# Mutating a nanobody against a DUF497 family protein

The target was a putative conserved protein of the DUF497 family from Pseudomonadota, or possibly one domain of it.

Target sequence: MVAPTLRKLLAAFTFCMHNKLMNIDFDPAKDAANREKHGVALSEAENMEWDTLWAFPDERKHYGEERMVGFAYIGLRLYCVVYTDRADARRVISLRKANTREMKRYAEA

The binder was a nanobody of 112 residues, starting from this sequence: EVQLVESGGGLVQAGGSLRLSCVASGIISSNTQMAWYRQPPGNERDWVATINRRITLYADSVKGRFTVSRDNAKNTLYLQMNSLEPEDTATYYCWDNLRRIWGQGTLVTVSS

Folding the sequences together gives this model.
């Protein structure tokens, strides 16, 4: 059981030597709402392939903080994530599986 | 550790052109989303343009006048600004969406 932990630590160490690790947080109340609405825990965003994220500003709402809508894989499935970037963390607000139209657009990007 | 350094800003008359550069000190993947933002004097930072592997997106206020591009061999992001207007006056910043880092900014002043 040590080998999977060591590999995870080595991956984090290598990333830290070249880049700052992506730090994810979320509001527990938003997590509960997301699990109820979408069947997805916000913590799943920790496994997201952030290096291939396709994201753009969410212009539908004005909150004083810029919200982003993005698409990236978690495992073999494309997800839609809503987030905002703060100094020390990327705050995940919602997370759901992408629909067919979104998957097609992502593949063409 | 990646750092972003913008350059190419300056004073230009309305109708003129400038090309901004953002040089990264480390390796930037061609898949990593990069963006340009600008902060007009006394105002909040506004999105200008985004580039990833295959597409570019632009704010309505700059479409047709600005072009974002990158040279991955040089780890450099570009913003070509044409038909500049006084309202384009701002400090321009590049943004690396994966690493969540800003450059230091480069000032563009467009005089009438």
């Amino acid at each position: 059981m040590v080998a999977p932990t060591l590999r995870k630590l080595l991956a984090a160490f290598t990333f830290c030597m070249h880049n700052k690790l992506m730090n994810i947080d979320f509001d527990p109340a938003k997590d509960a709402a997301n699990r109820e609405k979408h069947g997805v825990a916000l913590s799943e965003a920790e496994n997201m392939e952030w290096d291939t994220l396709w994201a753009f500003p969410d212009e539908r709402k004005h909150y004083g903080e810029e919200r982003m809508v993005g698409f990236a894989y978690i495992g073999l499935r494309l997800y839609c994530v809503v987030y905002t970037d703060r100094a020390d963390a990327r705050r995940v607000i919602s997370l759901r599986k992408a629909n067919t139209r979104e998957m097609k657009r992502y593949a063409e990007a | 550790e990646v750092q972003l350094v913008e350059s190419g800003g300056g004073l230009v008359q309305a109708g003129g052109s400038l090309r901004l550069s953002c040089v990264a000190s480390g390796i930037i993947s061609s898949n990593t989303q990069m963006a340009w933002y600008r902060q007009p004097p006394g105002n909040e930072r506004d999105w200008v343009a985004t580039i990833n592997r295959r597409i570019t997106l632009y704010a309505d206020s700059v479409k047709g006048r600005f072009t974002v591009s990158r040279d991955n061999a040089k780890n450099t992001l570009y913003l070509q600004m044409n038909s500049l207007e006084p309202e384009d006056t701002a400090t321009y910043y590049c943004w690396d969406n994966l690493r969540r880092i800003w450059g230091q900014g480069t000032l563009v002043t467009v005089s009438s």

Numbering runs sequentially along each chain and follows no antibody scheme. The site on the target spanned strand residues Trp54 to Pro57, Tyr83, Asp85 and Arg90. Around them lay loop residues, including Met22, Trp50 to Leu53, Glu66 and the terminal Ala109, and helices carrying His18 and Tyr106. The starting nanobody met this surface with all three CDR loops and part of its framework.

All structures and binding effects described here came from computation, not measurement. Each mutant was built on the best design up to that point, called the template, and compared with it.

1. The Asn52Val + Asn97Tyr mutant's predicted grip on the target was far looser than the starting design's. In the template, Asn52 of CDR2 only grazed target Trp54, whereas Asn97 of CDR3 hydrogen-bonded to target Tyr83 and Arg90. The mutant could not be placed reliably. A bulky ring may have disrupted those bonds, though the valine could have shared the blame.

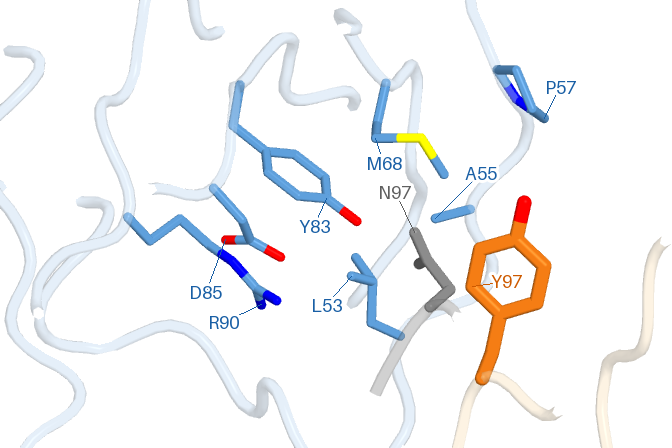
Asn97Tyr near target Tyr83, Asp85 and Arg90, with the old side chain gray, the new one orange and target residues blue. In every panel, a dashed line is a polar contact in that particular model; the text counts only contacts that most of the models share.

2. With Asn97His + Arg99His, the binder was predicted to hold the target much less firmly. Binder Arg99 had made no lasting contact, so suspicion fell on the loss of Asn97 and its bonds to target Tyr83 and Arg90. No trustworthy model of the complex emerged to confirm this.

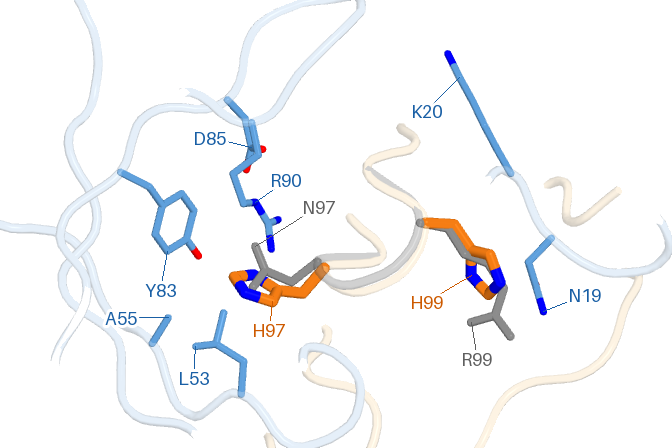
Asn97His + Arg99His laid onto the earlier design's pose, with target Asn19, Tyr83 and Arg90.

3. The Asn52Tyr + Leu57Met mutant gained predicted affinity and became the template. Where the asparagine had hardly reached the target, Tyr52 lay against target Thr52, Leu53, Trp54 and Ala109, and hydrogen-bonded to the Thr52 backbone and Tyr106. Binder Met57 simply took over the leucine's contact with target Phe56. The tyrosine, offering both a broad ring and a polar hydroxyl, seemed the likelier contributor, but neither mutation was tested alone.

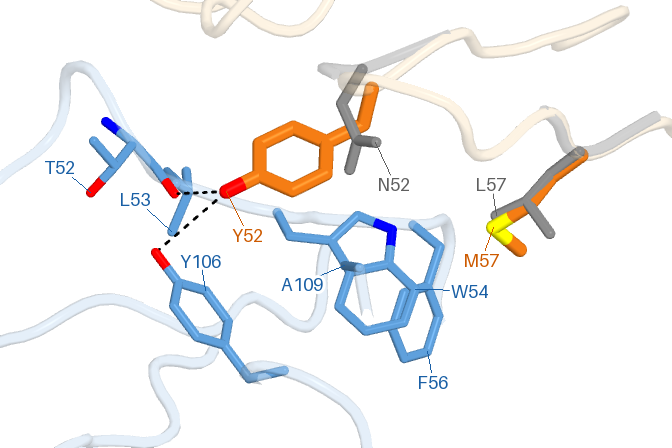
Asn52Tyr + Leu57Met with target Thr52, Trp54, Phe56 and Tyr106.

4. The modelled interaction between the target and the Arg100Ile mutant suffered badly. Arg100 in CDR3 had formed a salt bridge with target Asp85, hydrogen-bonded to the backbone of target Arg86 and rested against neighbouring Ala89 and Arg90. Short, branched isoleucine offers neither charge nor side-chain hydrogen bonds, which probably explained why no convincing binding arrangement was found.

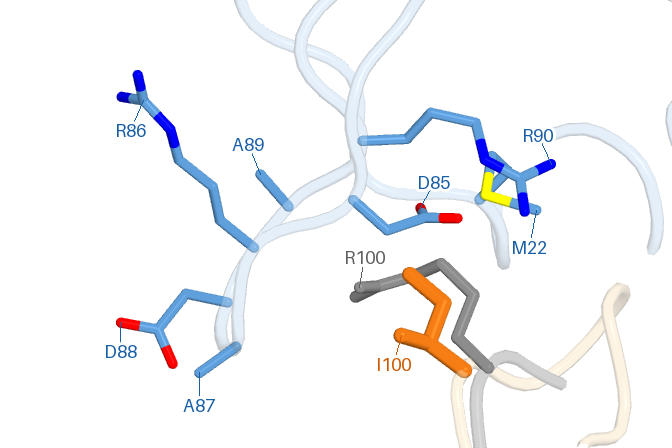
Arg100Ile laid onto the earlier design's pose, with target Asp85, Arg86 and Arg90.

5. Thr50Gly + Arg54Lys yielded a binder predicted to be tighter, and both mutations were carried forward. In CDR2, Thr50 had only brushed target Ala55, and the glycine made no steady contact. Neither arginine nor lysine at binder position 54 engaged the target consistently. Binder Met57 picked up target Trp54, but otherwise the contacts did little to explain the gain.

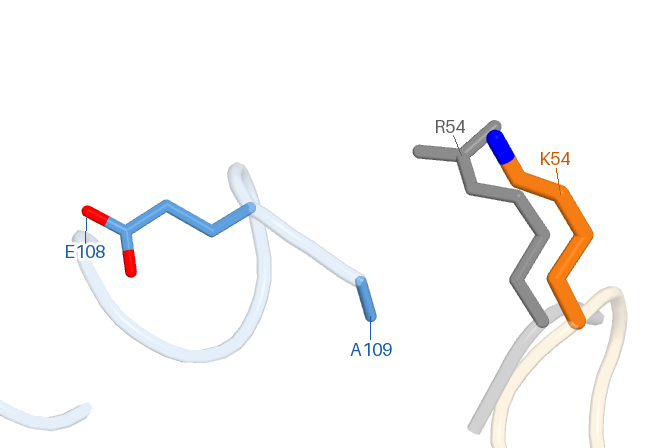
Arg54Lys with target Glu108 and Ala109.

6. The Leu98Phe + Arg100Leu mutant's computed grip was looser than the template's. In CDR3, Phe98 kept the leucine's contacts with target Trp50 and Asp51 and added His18. Binder Leu100, however, touched only target Met22, giving up the salt bridge and backbone hydrogen bond. Elsewhere, binder Tyr37 lost target Glu66 and binder Trp95 lost target Asp85. These losses apparently outweighed anything the new ring offered.

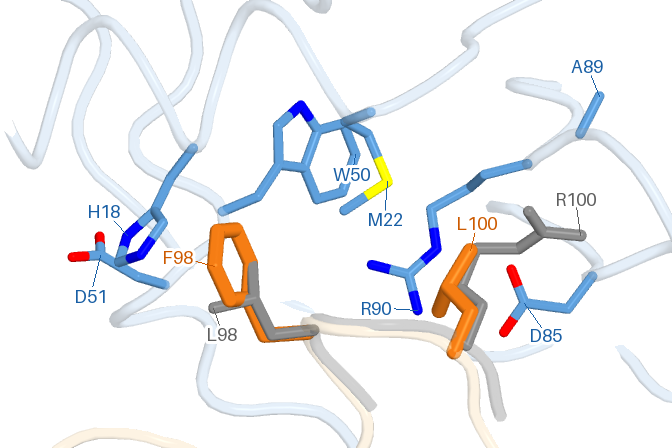
Leu98Phe + Arg100Leu with target His18, Met22, Trp50 and Asp85.

7. With Leu98Tyr, the binder was predicted to hold the target more firmly, and this became the template. The tyrosine retained target Trp50 and Asp51 and also reached Met22, although binder Arg100 sat less snugly against target Asp85. This single mutation earned the credit, plausibly because the larger ring covered more of a partly hydrophobic patch while its hydroxyl suited the polar groups nearby.

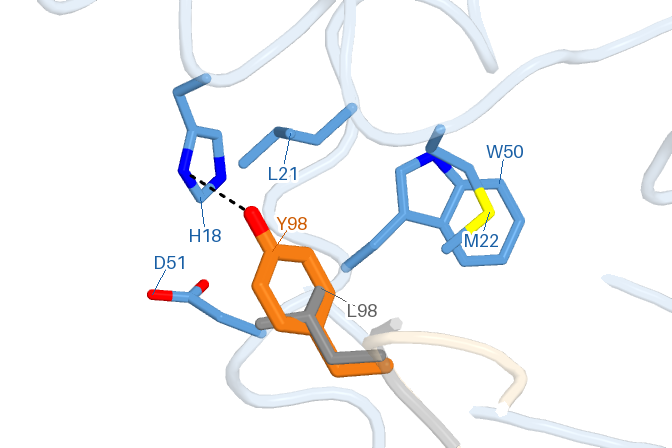
Leu98Tyr with target His18, Met22, Trp50 and Asp51.

8. The Met57Trp + Trp95Phe mutant lost predicted affinity. Tryptophan at CDR2 position 57 met the same target residues as methionine, Trp54 and Phe56, while the smaller Phe95 in CDR3 nearly lost touch with target Asp85. That loss may have been the cost, and a new contact between binder Gln33 and target Trp54 did not make up the difference.

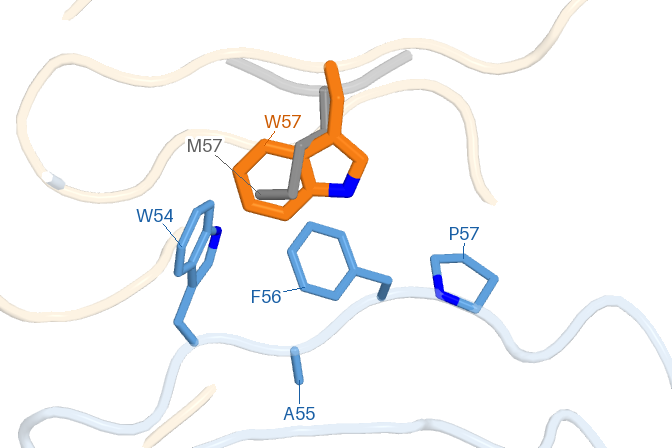
Met57Trp with target Trp54, Ala55, Phe56 and Pro57.

9. The computed interaction between the target and the Met34Leu + Gly50Ile mutant benefited, making it the new template. Position 34 in CDR1 had no steady target contact before or after. Binder Ile50 leaned on target Pro57, plausibly filling space left empty by glycine with a matching nonpolar surface. Binder Asn31 and Lys54 also gained target Thr52 and Ala109, respectively, while framework Asp46 came near the similarly charged target Glu66. An indirect contribution from Leu34 remained possible.

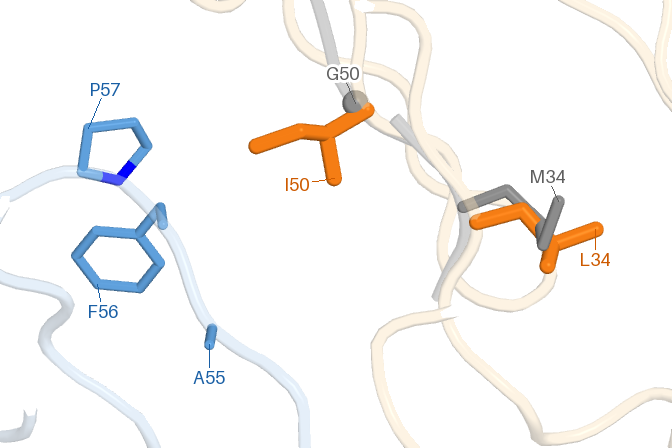
Met34Leu + Gly50Ile with target Ala55, Phe56 and Pro57.

10. Arg53Lys + Tyr98Ala yielded a far looser binder in the prediction. In this template, Tyr98 lay against target Leu21, Trp50 and Asp51 and hydrogen-bonded to the His18 backbone. Alanine scarcely reached that patch, and Lys53 in CDR2 kept little of the arginine's contact with target Ala109. Losing the ring seemed the larger cost, and a new salt bridge from binder Asp46 to target Lys61 did not compensate.

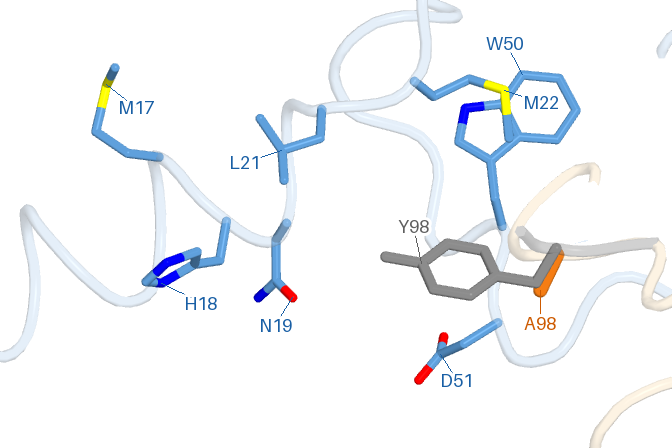
Tyr98Ala with target His18, Leu21, Trp50 and Asp51.

11. The Asn97Gln + Arg100Tyr mutant's modelled grip was much looser than before. The longer glutamine still bonded to target Arg90, but exchanged target Tyr83 for the Trp50 backbone and a contact with Leu53. Binder Tyr100 hydrogen-bonded to target Asp85 and the nearby backbone, yet could not form a salt bridge. Contacts remained plentiful, suggesting that charge and geometry mattered more than their abundance.

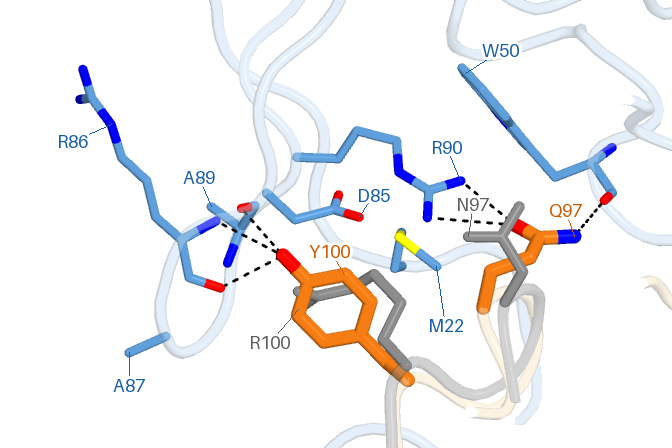
Asn97Gln + Arg100Tyr, with the old binder laid onto the new pose, beside target Trp50, Asp85 and Arg90.

12. With Tyr52Gly + Asn97Asp, the binder was expected to hold the target far less firmly. Glycine gave up all the tyrosine's contacts, and binder Arg53 lost target Ala109. Binder Asp97 gained a salt bridge to target Arg90, but lost the bond to target Tyr83 and placed a negative charge beside target Asp85. Both the missing ring and that repulsion could have contributed.

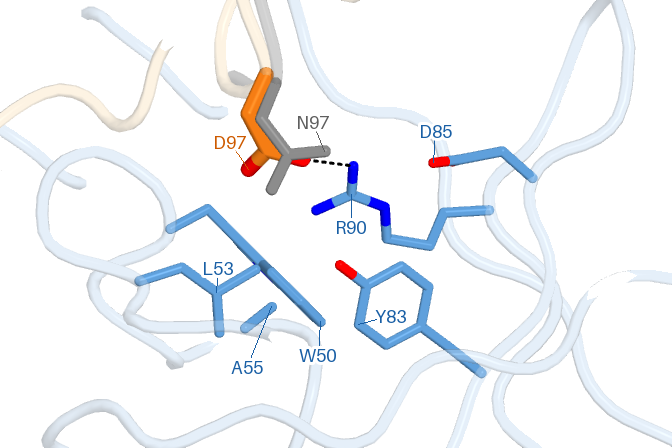
Asn97Asp with target Tyr83, Asp85 and Arg90.

13. The Ile50Thr + Arg100Ser mutant lost a great deal of predicted affinity. It removed the isoleucine that had rested on target Pro57 and the arginine paired with target Asp85, and its position on the target was too uncertain to interpret. Earlier templates had tolerated threonine at position 50, which pointed toward the small, neutral serine as the main problem.

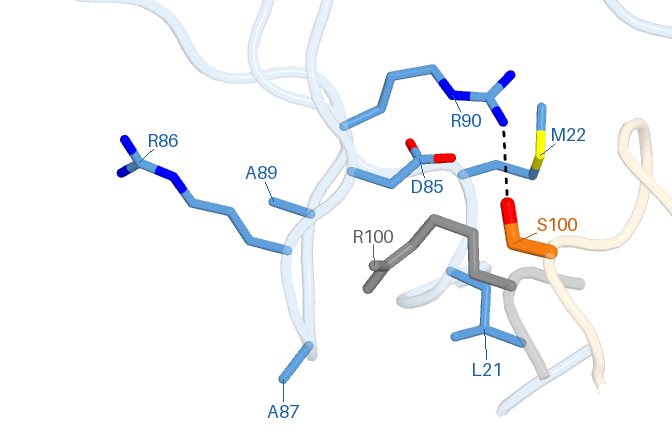
Arg100Ser with target Met22, Asp85, Arg86 and Arg90.

14. The predicted interaction between the target and the Arg53Lys + Tyr98Asn mutant suffered severely. This time binder Lys53 kept its contact with target Ala109. Binder Asn98 hydrogen-bonded to the backbones of target Trp50 and Asp51, but no longer covered Leu21 and Trp50 or bonded to His18. Binder Tyr52 also lost its bond to target Tyr106. Small polar contacts appeared to be a poor substitute for the aromatic surface.

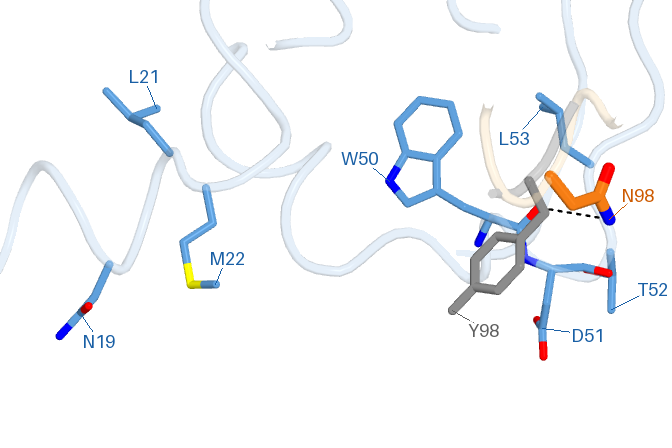
Tyr98Asn with target Leu21, Trp50 and Asp51.

15. Ile55Phe + Arg100Tyr yielded a binder computed to be much looser. In CDR2, position 55 traded target Ala109 for Trp54. Binder Tyr100 spread over target Leu21, Met22 and the surface around Asp85 and bonded to the backbone there, but the salt bridge was gone, as was the bond from binder Asn97 to target Tyr83. Again, a neutral ring seemed unable to replace the arginine.

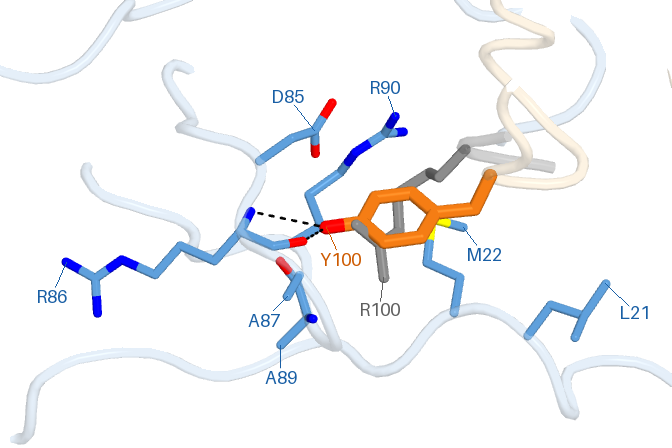
Arg100Tyr with target Leu21, Met22, Asp85 and Ala89.

16. The Ile50Met + Arg100Lys mutant's predicted grip was looser than the template's. Lysine preserved the salt bridge to target Asp85 and the bond to the Arg86 backbone. Binder Met50 left target Pro57 and only skimmed Trp54 and Ala55. The deficit could have come from that lost packing, from lysine's smaller charged group, or from both.

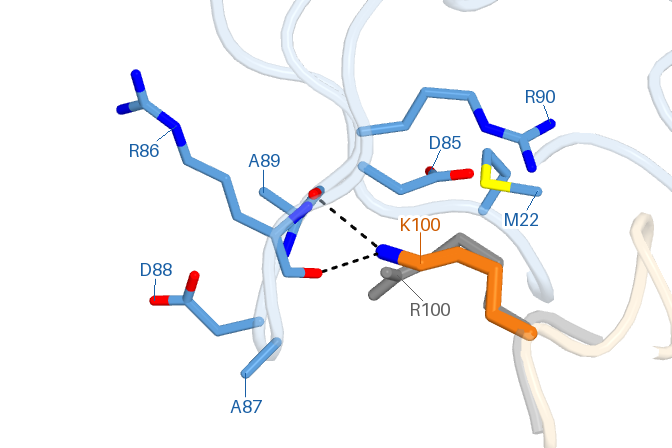
Arg100Lys with target Met22, Asp85, Arg86 and Ala89.

17. With Tyr52Asn + Lys54Val, the modelled binder held the target less firmly. The restored asparagine barely reached target Trp54 and lacked the tyrosine's bonds to target Thr52 and Tyr106. Binder Val54 kept target Ala109 and added Trp54, while binder Ile55 moved from target Ala109 to Phe56. These nonpolar contacts apparently fell short of what the tyrosine had supplied.

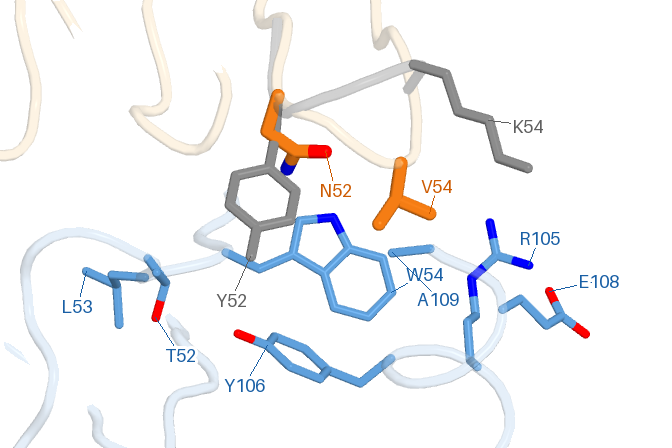
Tyr52Asn + Lys54Val with target Thr52, Trp54, Tyr106 and Ala109.

18. The Thr32Arg + Ile55Met mutant lost computed affinity. Arg32 in CDR1, like the threonine, only grazed target Asp51, while binder Met55 kept target Ala109 and added Trp54. These local contacts did not explain the decline, though binder Asn31 and Lys54 lost target Thr52 and Ala109, respectively, perhaps through a shift in the loops.

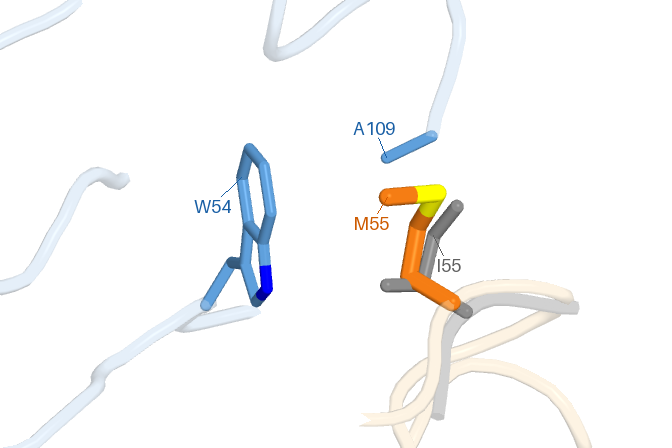
Ile55Met with target Trp54 and Ala109.

The best design overall was mutant 9, which differed from the start by Met34Leu + Thr50Ile + Asn52Tyr + Arg54Lys + Leu57Met + Leu98Tyr. It was predicted to bind far better than the starting nanobody, and its interface was modelled with confidence.

Final sequence: EVQLVESGGGLVQAGGSLRLSCVASGIISSNTQLAWYRQPPGNERDWVAIIYRKITMYADSVKGRFTVSRDNAKNTLYLQMNSLEPEDTATYYCWDNYRRIWGQGTLVTVSS

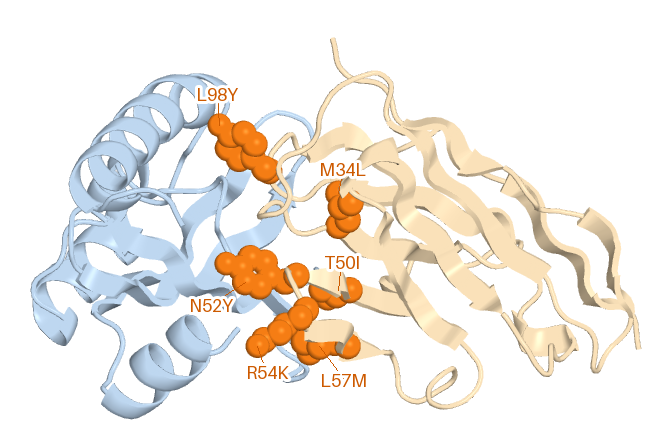
The whole final complex, with the target pale blue, the binder pale orange and side chains that differ from the start as orange spheres.

Against this target, the predictions favored a CDR3 built on Asn97, Tyr98 and Arg100. Position 100 suited a long, positive side chain reaching target Asp85 and the Arg86 backbone. Position 97 appeared to suit a compact, neutral amide bonding to target Tyr83 and Arg90, although it was never changed alone. Position 98 did best with tyrosine over the target's patch around Leu21, Trp50 and Asp51.

In CDR2, the favored design had tyrosine at 52, spanning target Thr52 to Trp54 and bonding to Tyr106, with nonpolar Ile50 against target Pro57 and Met57 against target Phe56. All of these preferences came from paired mutations. Binder Gln33, Tyr37 and Trp47 supported the interface at target Ala55, Glu66 and Pro57, respectively, but were never varied. The predictions argued against removing the charge at binder position 100, enlarging or charging 97, and putting small side chains at 52 or 98, even where the replacement made new hydrogen bonds of its own.